The nanobody covered a surface made mostly of β-strands on a bacterial PilZ domain-containing protein, where small nonpolar and aromatic side chains lie among charged ones.

Target: MELFRLGQEIKILAELDGQVHEFDTKIHSIDADEISVYAFYKGQDLPCEPGFDVEILFTMPDAYYSIRSTVLRTESDADHLVVLKGVQDRINRQQRRRFFRVATRLRIAFAFLGFEEGKKQKIVRSTFTKNISGGGLYFYFEEPLRLGEVLPIELFLPDEEQPIEAKGRIVRKDNVTKPDVMLNAYGINFEKISESDRTKLISFLNRLQSRVKQS

Starting nanobody: DVQLVESGGGLVQPGGSLRLSCAYSGSTEDIYQVDWYRQAPGKERELVAGIPLGFAGYADSTNYADSVKGRFTISRDSAKNTVYLQMNSLKPEDTAVYYCNARAPEEYRNKRYWGQGTQVTVSS

Predicted starting complex, target first:
Amino acid sequence: MELFRLGQEIKILAELDGQVHEFDTKIHSIDADEISVYAFYKGQDLPCEPGFDVEILFTMPDAYYSIRSTVLRTESDADHLVVLKGVQDRINRQQRRRFFRVATRLRIAFAFLGFEEGKKQKIVRSTFTKNISGGGLYFYFEEPLRLGEVLPIELFLPDEEQPIEAKGRIVRKDNVTKPDVMLNAYGINFEKISESDRTKLISFLNRLQSRVKQS
Amino acid sequence: DVQLVESGGGLVQPGGSLRLSCAYSGSTEDIYQVDWYRQAPGKERELVAGIPLGFAGYADSTNYADSVKGRFTISRDSAKNTVYLQMNSLKPEDTAVYYCNARAPEEYRNKRYWGQGTQVTVSS
């Protein structure tokens, strides 16, 4: 299993009662057809019914990976393990280090499924980036978004009338604590963006970096 | 600094119609959502209808309170920086002050702007 290493920390996405939940865990063992992970890790209990579909998320130096898997069984005799199917046929790979990043504040708008007025519904929000590249963006936001979710995104450049349109996967979610507010930090990889729009973005970022260096 | 001005309120008989307007001005380029709220005497302010601005992929993200579905229609005119609420088949329980609310991004959250309100009275 070339993608997985013993002791590697990973995230598991599982849908419970119509809601996607995130769980941190760690690889315990790797077999030709099976991967075992800890059922209990950092105070979290991984749901583990046999036949349950899950998504494994992890980061490698070259890319972000998402793999669909299935719970095969649990083993509770020693370490309380969940055994997952070791499969290659549902790997989503998002290339990571192809683009330089620029710290800049640009407006974005995005949509997600969330709760508003006591109902689960489609929600539109807008905020500003902390940094951006031709391949993705990073922003703080107080509302929860789900790791692995693919969002429609519009990015607004000051020199363009039409926004850059993309579909971006949340590949990083961190907590940021400030004295009077709790925030999330989200890293997004663009999964779908036209090459024309990517070129416009990269050109803008190049001009922005050149201006900073000259000042 | 966004300013919102509501207009179009008034006195109308049950079954009648009114069209409210919310004109927004100032630093408006970042406004991404406009909502109508209402507050009847002795009641809490409640959402009536909402419409996103400038996010073309979510046209079906307009929403309505259950009590007004099928009777009220929210719409916008981007060229005039105006959002409308067409209110048909009005009932006495629709009597309220109607407020426009705009959302704009702030660093980590929404910034909200409110208008002064316009009175709608449905009475025979």

Numbering is sequential along each chain. All structures and binding effects here are computed estimates that experiments would have to confirm.

## Candidate 1: P105→K, Y108→H

In CDR3, P105 lay against target R107 and S126 to F128, while Y108 touched target Y140 and L183 and paired backbones with E142. With P105→K and Y108→H, the nanobody was predicted to be a far looser binder than the starting design. No reliable pose emerged, leaving the cause unclear.

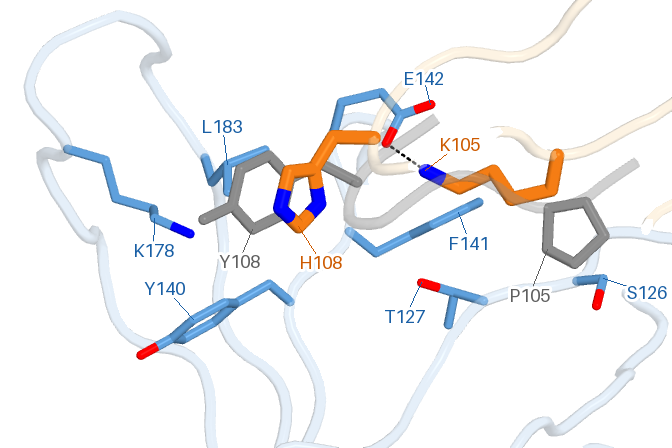
P105→K and Y108→H near target S126, T127 and Y140, with old side chains gray, new ones orange and target residues blue. The close-ups each come from a single predicted structure, whose polar contacts are dashed; a bond that most other predictions lack is treated as absent in the text.

## Candidate 2: Y32→R, N110→Y

Y32 in CDR1 covered target V124, R125 and S126, and N110 in CDR3 grazed target R125 and E143. For predicted binding, Y32→R with N110→Y was strongly detrimental. The complex could not be modelled confidently, though an arginine beside target R125 might be repelled.

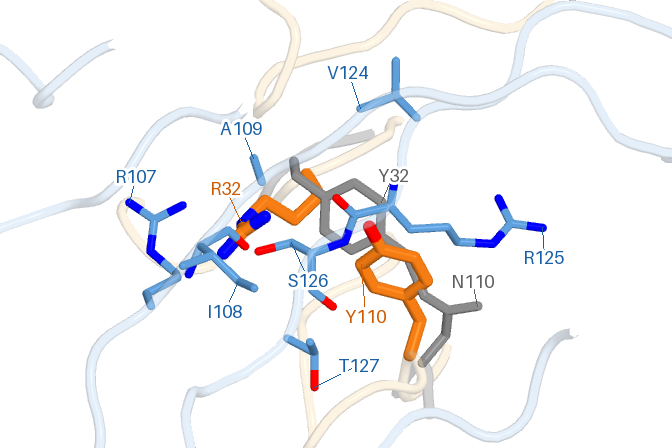
Y32→R and N110→Y, laid onto the earlier pose, near target V124, R125 and S126.

## Candidate 3: E29→R

E29 in CDR1 only brushed target R107. The E29→R change helped predicted binding greatly, and this design became the incumbent. R29 hydrogen-bonded through its backbone to target R107 and also reached the backbone of target P158. These bonds plausibly anchored CDR1, although Y108 lost its backbone pairing with target E142.

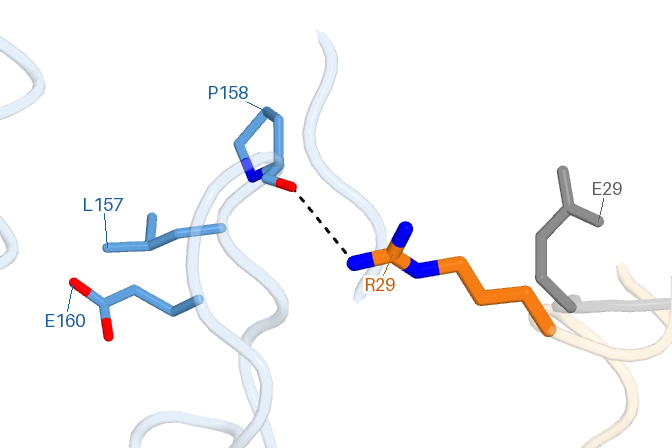
E29→R near target L157, P158 and E160.

## Candidate 4: G54→L, Y108→E

G54 in CDR2 hardly reached target E154, while Y108 rested on target Y140, V181 and L183. After G54→L and Y108→E, computed affinity was lower than the incumbent's. L54 met target A109 and F156, and E108 formed salt bridges with target K130 and K178. These gains do not explain the decline.

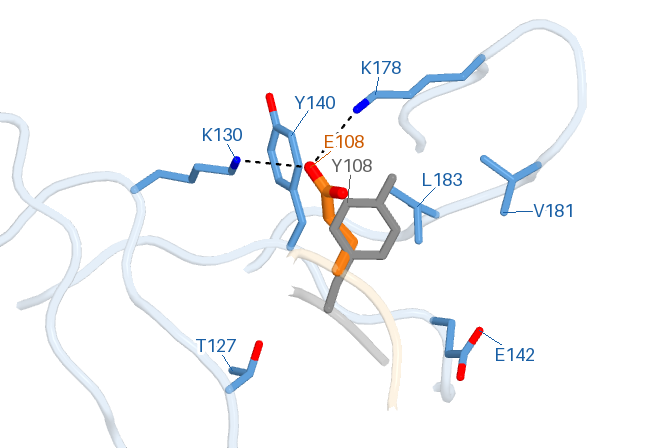
Y108→E near target K130, Y140, K178 and L183.

## Candidate 5: D30→N, F55→L

Here D30→N and F55→L were examined. D30 had a salt bridge to target R107, and F55 in CDR2 sat on target A109, F110, V124, P152 and E154. Predicted binding was diminished. N30 traded the salt bridge for a hydrogen bond, and L55 missed target F110 and P152; either loss could be responsible.

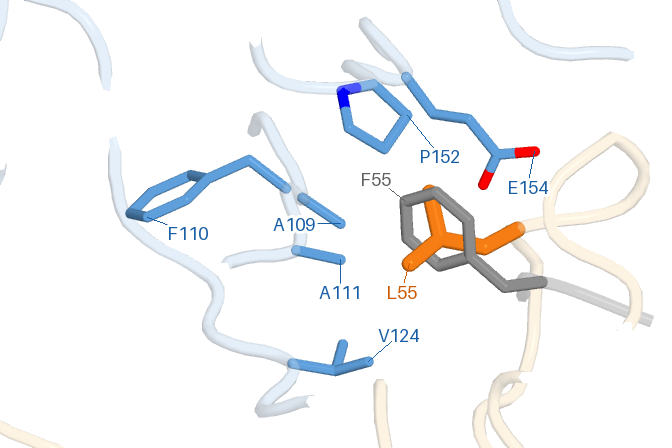
F55→L near target A109, V124 and E154.

## Candidate 6: R29→T, F55→M

R29→T replaced the residue bonded to target R107 and P158, and F55→M the ring over the patch around target A109. This nanobody was expected to bind less avidly than the incumbent. T29 kept only the R107 bond, while M55 retained the ring's neighbours. The lost P158 bond or methionine's flexibility may have mattered.

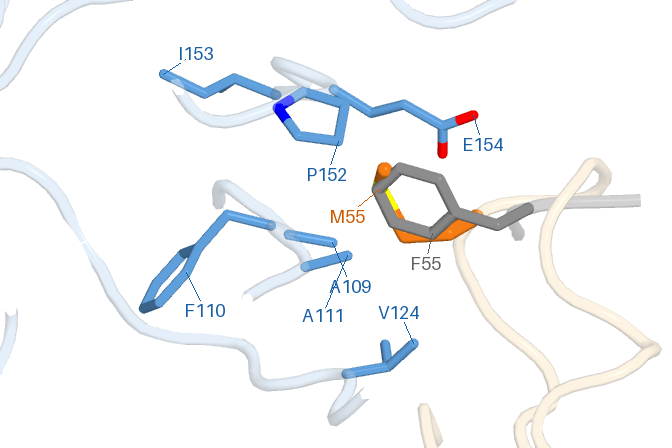
F55→M near target A109, F110, V124 and P152.

## Candidate 7: G54→H, F55→Y

G54→H and F55→Y altered adjacent CDR2 residues, one skimming target E154, the other pressed into the neighbouring nonpolar patch. The result was a looser predicted binder than the incumbent. H54 reached target F156, but Y55 made only a backbone hydrogen bond to target E154. The larger, more polar pair probably unseated the ring.

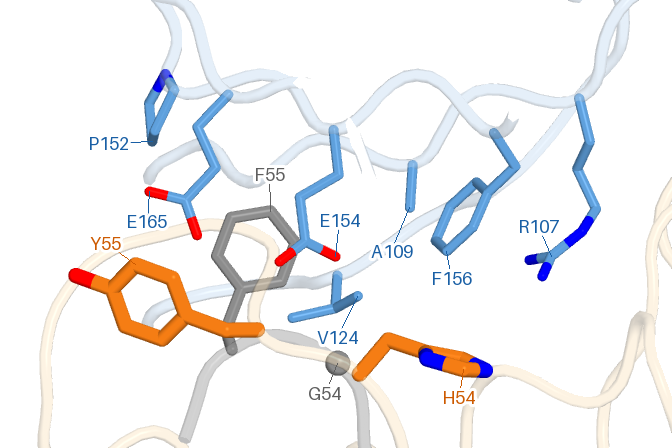
G54→H and F55→Y near target A109, E154 and F156.

## Candidate 8: P52→L, G54→V

P52 in CDR2 leaned on target V124, and G54 offered almost no contact. P52→L with G54→V was beneficial for predicted binding, and both mutations joined R29 in the incumbent. L52 stayed on target V124, V54 met target A109 and F156, and Y108 regained its pairing with target E142. Added nonpolar burial may have outweighed the lost framework bonds to target K119.

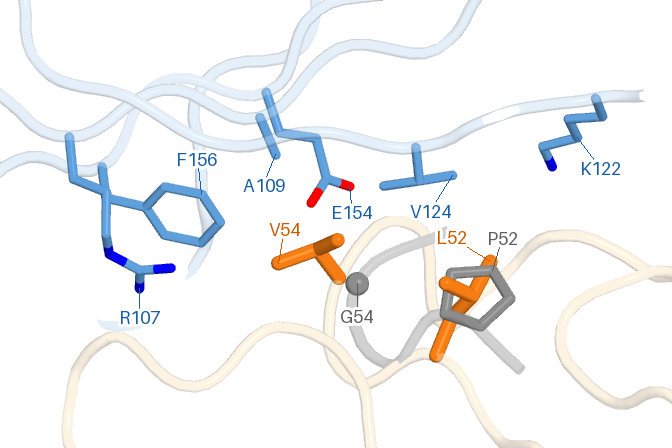
P52→L and G54→V near target A109, V124 and F156.

## Candidate 9: Y32→D, P105→L

Y32 spanned target V124 to S126, and P105 touched target S126 and F128. Y32→D with P105→L hurt predicted binding badly. L105 kept those contacts and added target T127, but D32 only hydrogen-bonded to target S126. The salt bridges from D30 to target R107 and R103 to target E116 also disappeared, suggesting a wider disturbance.

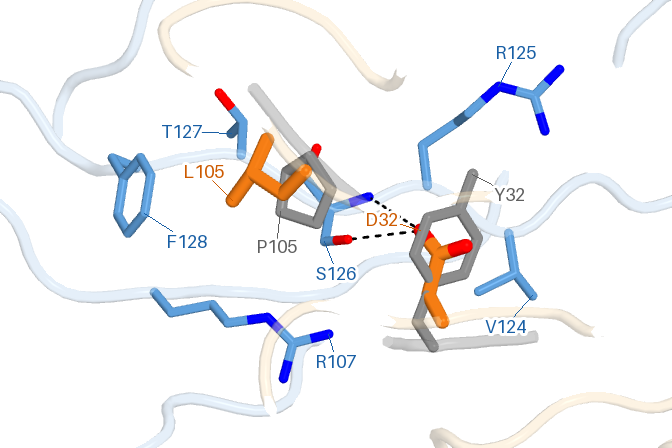
Y32→D and P105→L near target V124, S126 and F128.

## Candidate 10: E107→D, Y108→G

The backbone of E107 in CDR3 bonded to target T127, and the ring of Y108 lay on target Y140 and L183. After E107→D and Y108→G, computed affinity was about the same, and the incumbent stayed. D107 lost its bond, but G108 still paired backbones with target E142, suggesting that the ring was dispensable in this setting.

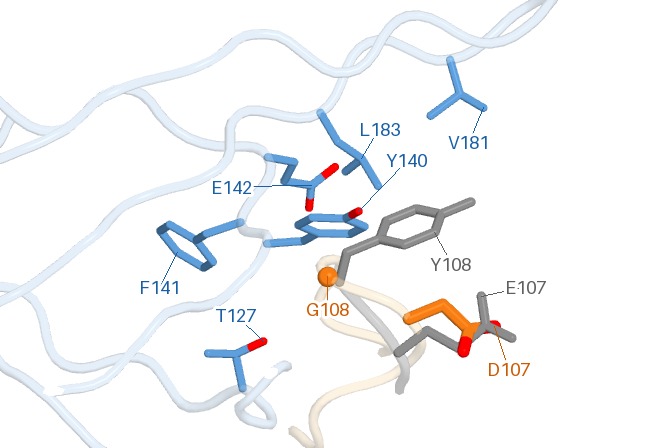
E107→D and Y108→G near target T127, Y140 and E142.

## Candidate 11: Y32→L, Y108→Q

Next came Y32→L and Y108→Q, replacing the rings on target V124 to S126 and on target Y140 and L183. Predicted binding was sharply diminished. Both new residues kept their predecessors' partners, so the contacts offer no explanation. The earlier tolerance of G108 casts some suspicion on L32, without proving it.

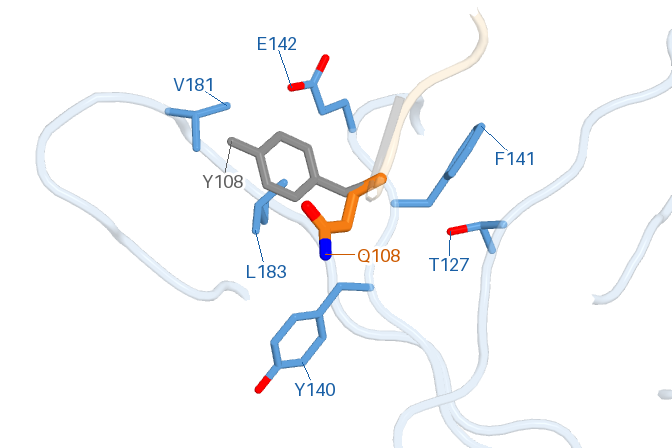
Y108→Q near target Y140, E142 and L183.

## Candidate 12: R29→Y

By now R29 contacted only target R107, through its backbone. The nanobody with R29→Y was expected to bind about as avidly as the incumbent, which was retained. Y29 preserved the bond and laid its ring against that arginine, so a positive charge seemed unnecessary here.

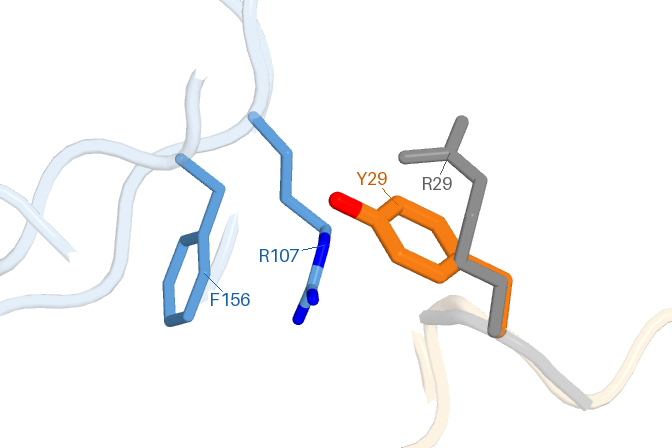
R29→Y near target R107 and F156.

## Candidate 13: F55→L

F55→L was evaluated alone, where the ring touched target A109, F110, V124 and P152 to E154. It gave a looser predicted binder than the incumbent. L55 kept all these neighbours and added target A111, while Y108 lost its pairing with target E142. A flat ring may fit this patch more closely than a branched chain.

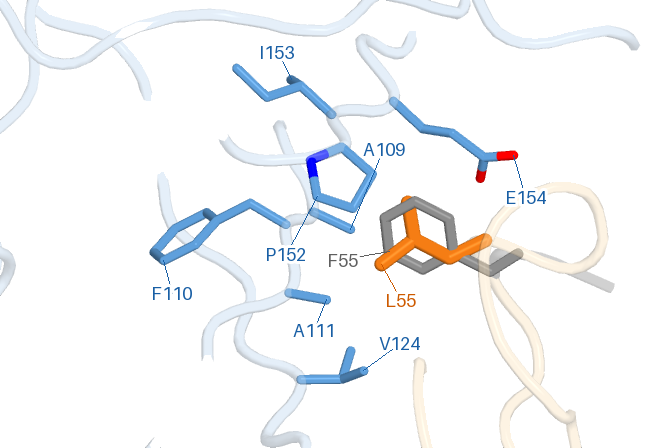
F55→L near target A109, A111, V124 and P152.

## Candidate 14: L52→T, R109→P

L52 rested on target V124, and R109 in CDR3 on target E142. For predicted binding, L52→T with R109→P was severely detrimental. Both replacements drew away from their partners, and CDR3 lost backbone bonds to target T127 and E142. Proline may have distorted the loop, though the smaller, polar T52 could share the blame.

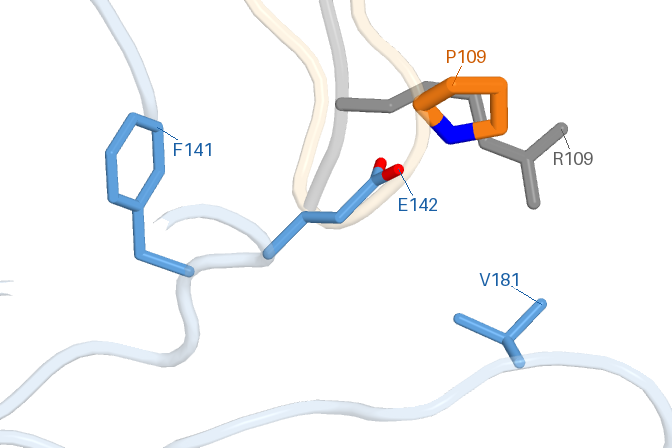
R109→P near target F141, E142 and V181.

## Candidate 15: Y32→I, N110→T

Y32 still covered target V124 to S126, while N110 now touched target R125 and bonded to the backbone of target S126. Y32→I with N110→T helped predicted binding, and both were kept. Their partners were unchanged, but P105 added target R107 and T127, and the backbone bond to target T127 passed from E107 to E106. The β-branched residues may have seated the loops better, though neither was tested alone.

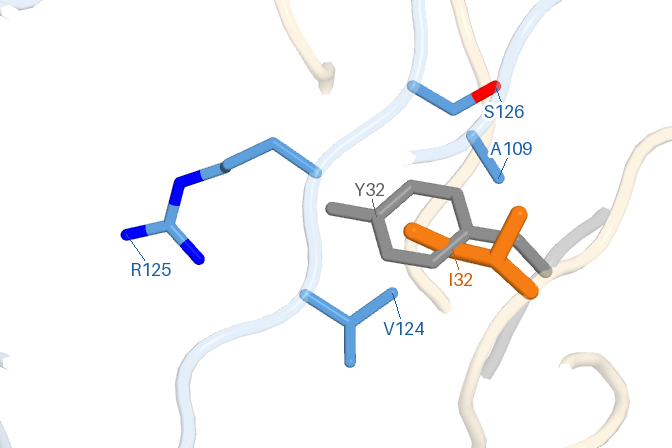
Y32→I near target V124, R125 and S126.

## What the target wants

The best design carried E29→R, Y32→I, P52→L, G54→V and N110→T. It had a confidently modelled interface and was predicted to bind far better than the start.

Final nanobody: DVQLVESGGGLVQPGGSLRLSCAYSGSTRDIIQVDWYRQAPGKERELVAGILLVFAGYADSTNYADSVKGRFTISRDSAKNTVYLQMNSLKPEDTAVYYCNARAPEEYRTKRYWGQGTQVTVSS

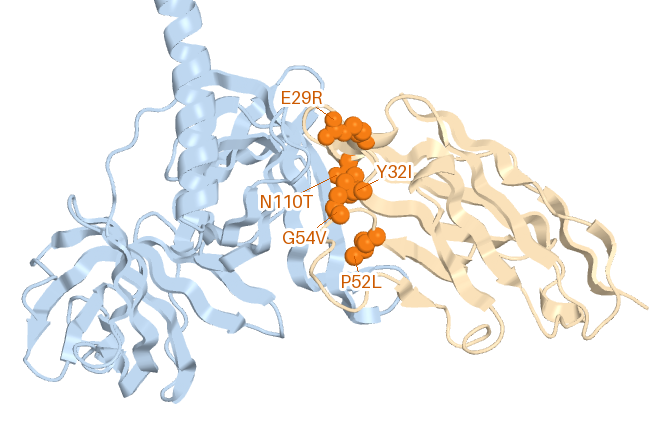
The final complex, with the target pale blue, the nanobody pale orange and mutated side chains as orange spheres.

The predictions favored a nonpolar CDR2, with F55 on the patch around target A109, V124 and P152, supported by L52 and V54. In CDR1 they favored arginine or tyrosine over glutamate at 29, an acidic D30 against target R107, and isoleucine at 32, paired with T110 in CDR3, along target V124 to S126. The best designs kept P105 on target F128 and CDR3 backbone bonds to target T127, usually also to E142; the ring at 108 seemed less important.

The clearest change to avoid was leucine at 55. Methionine or tyrosine there, charged residues or leucine at 32, replacement of P105 and proline at 109 all accompanied weaker predicted binding, but each came with a second mutation, so their individual costs remain uncertain.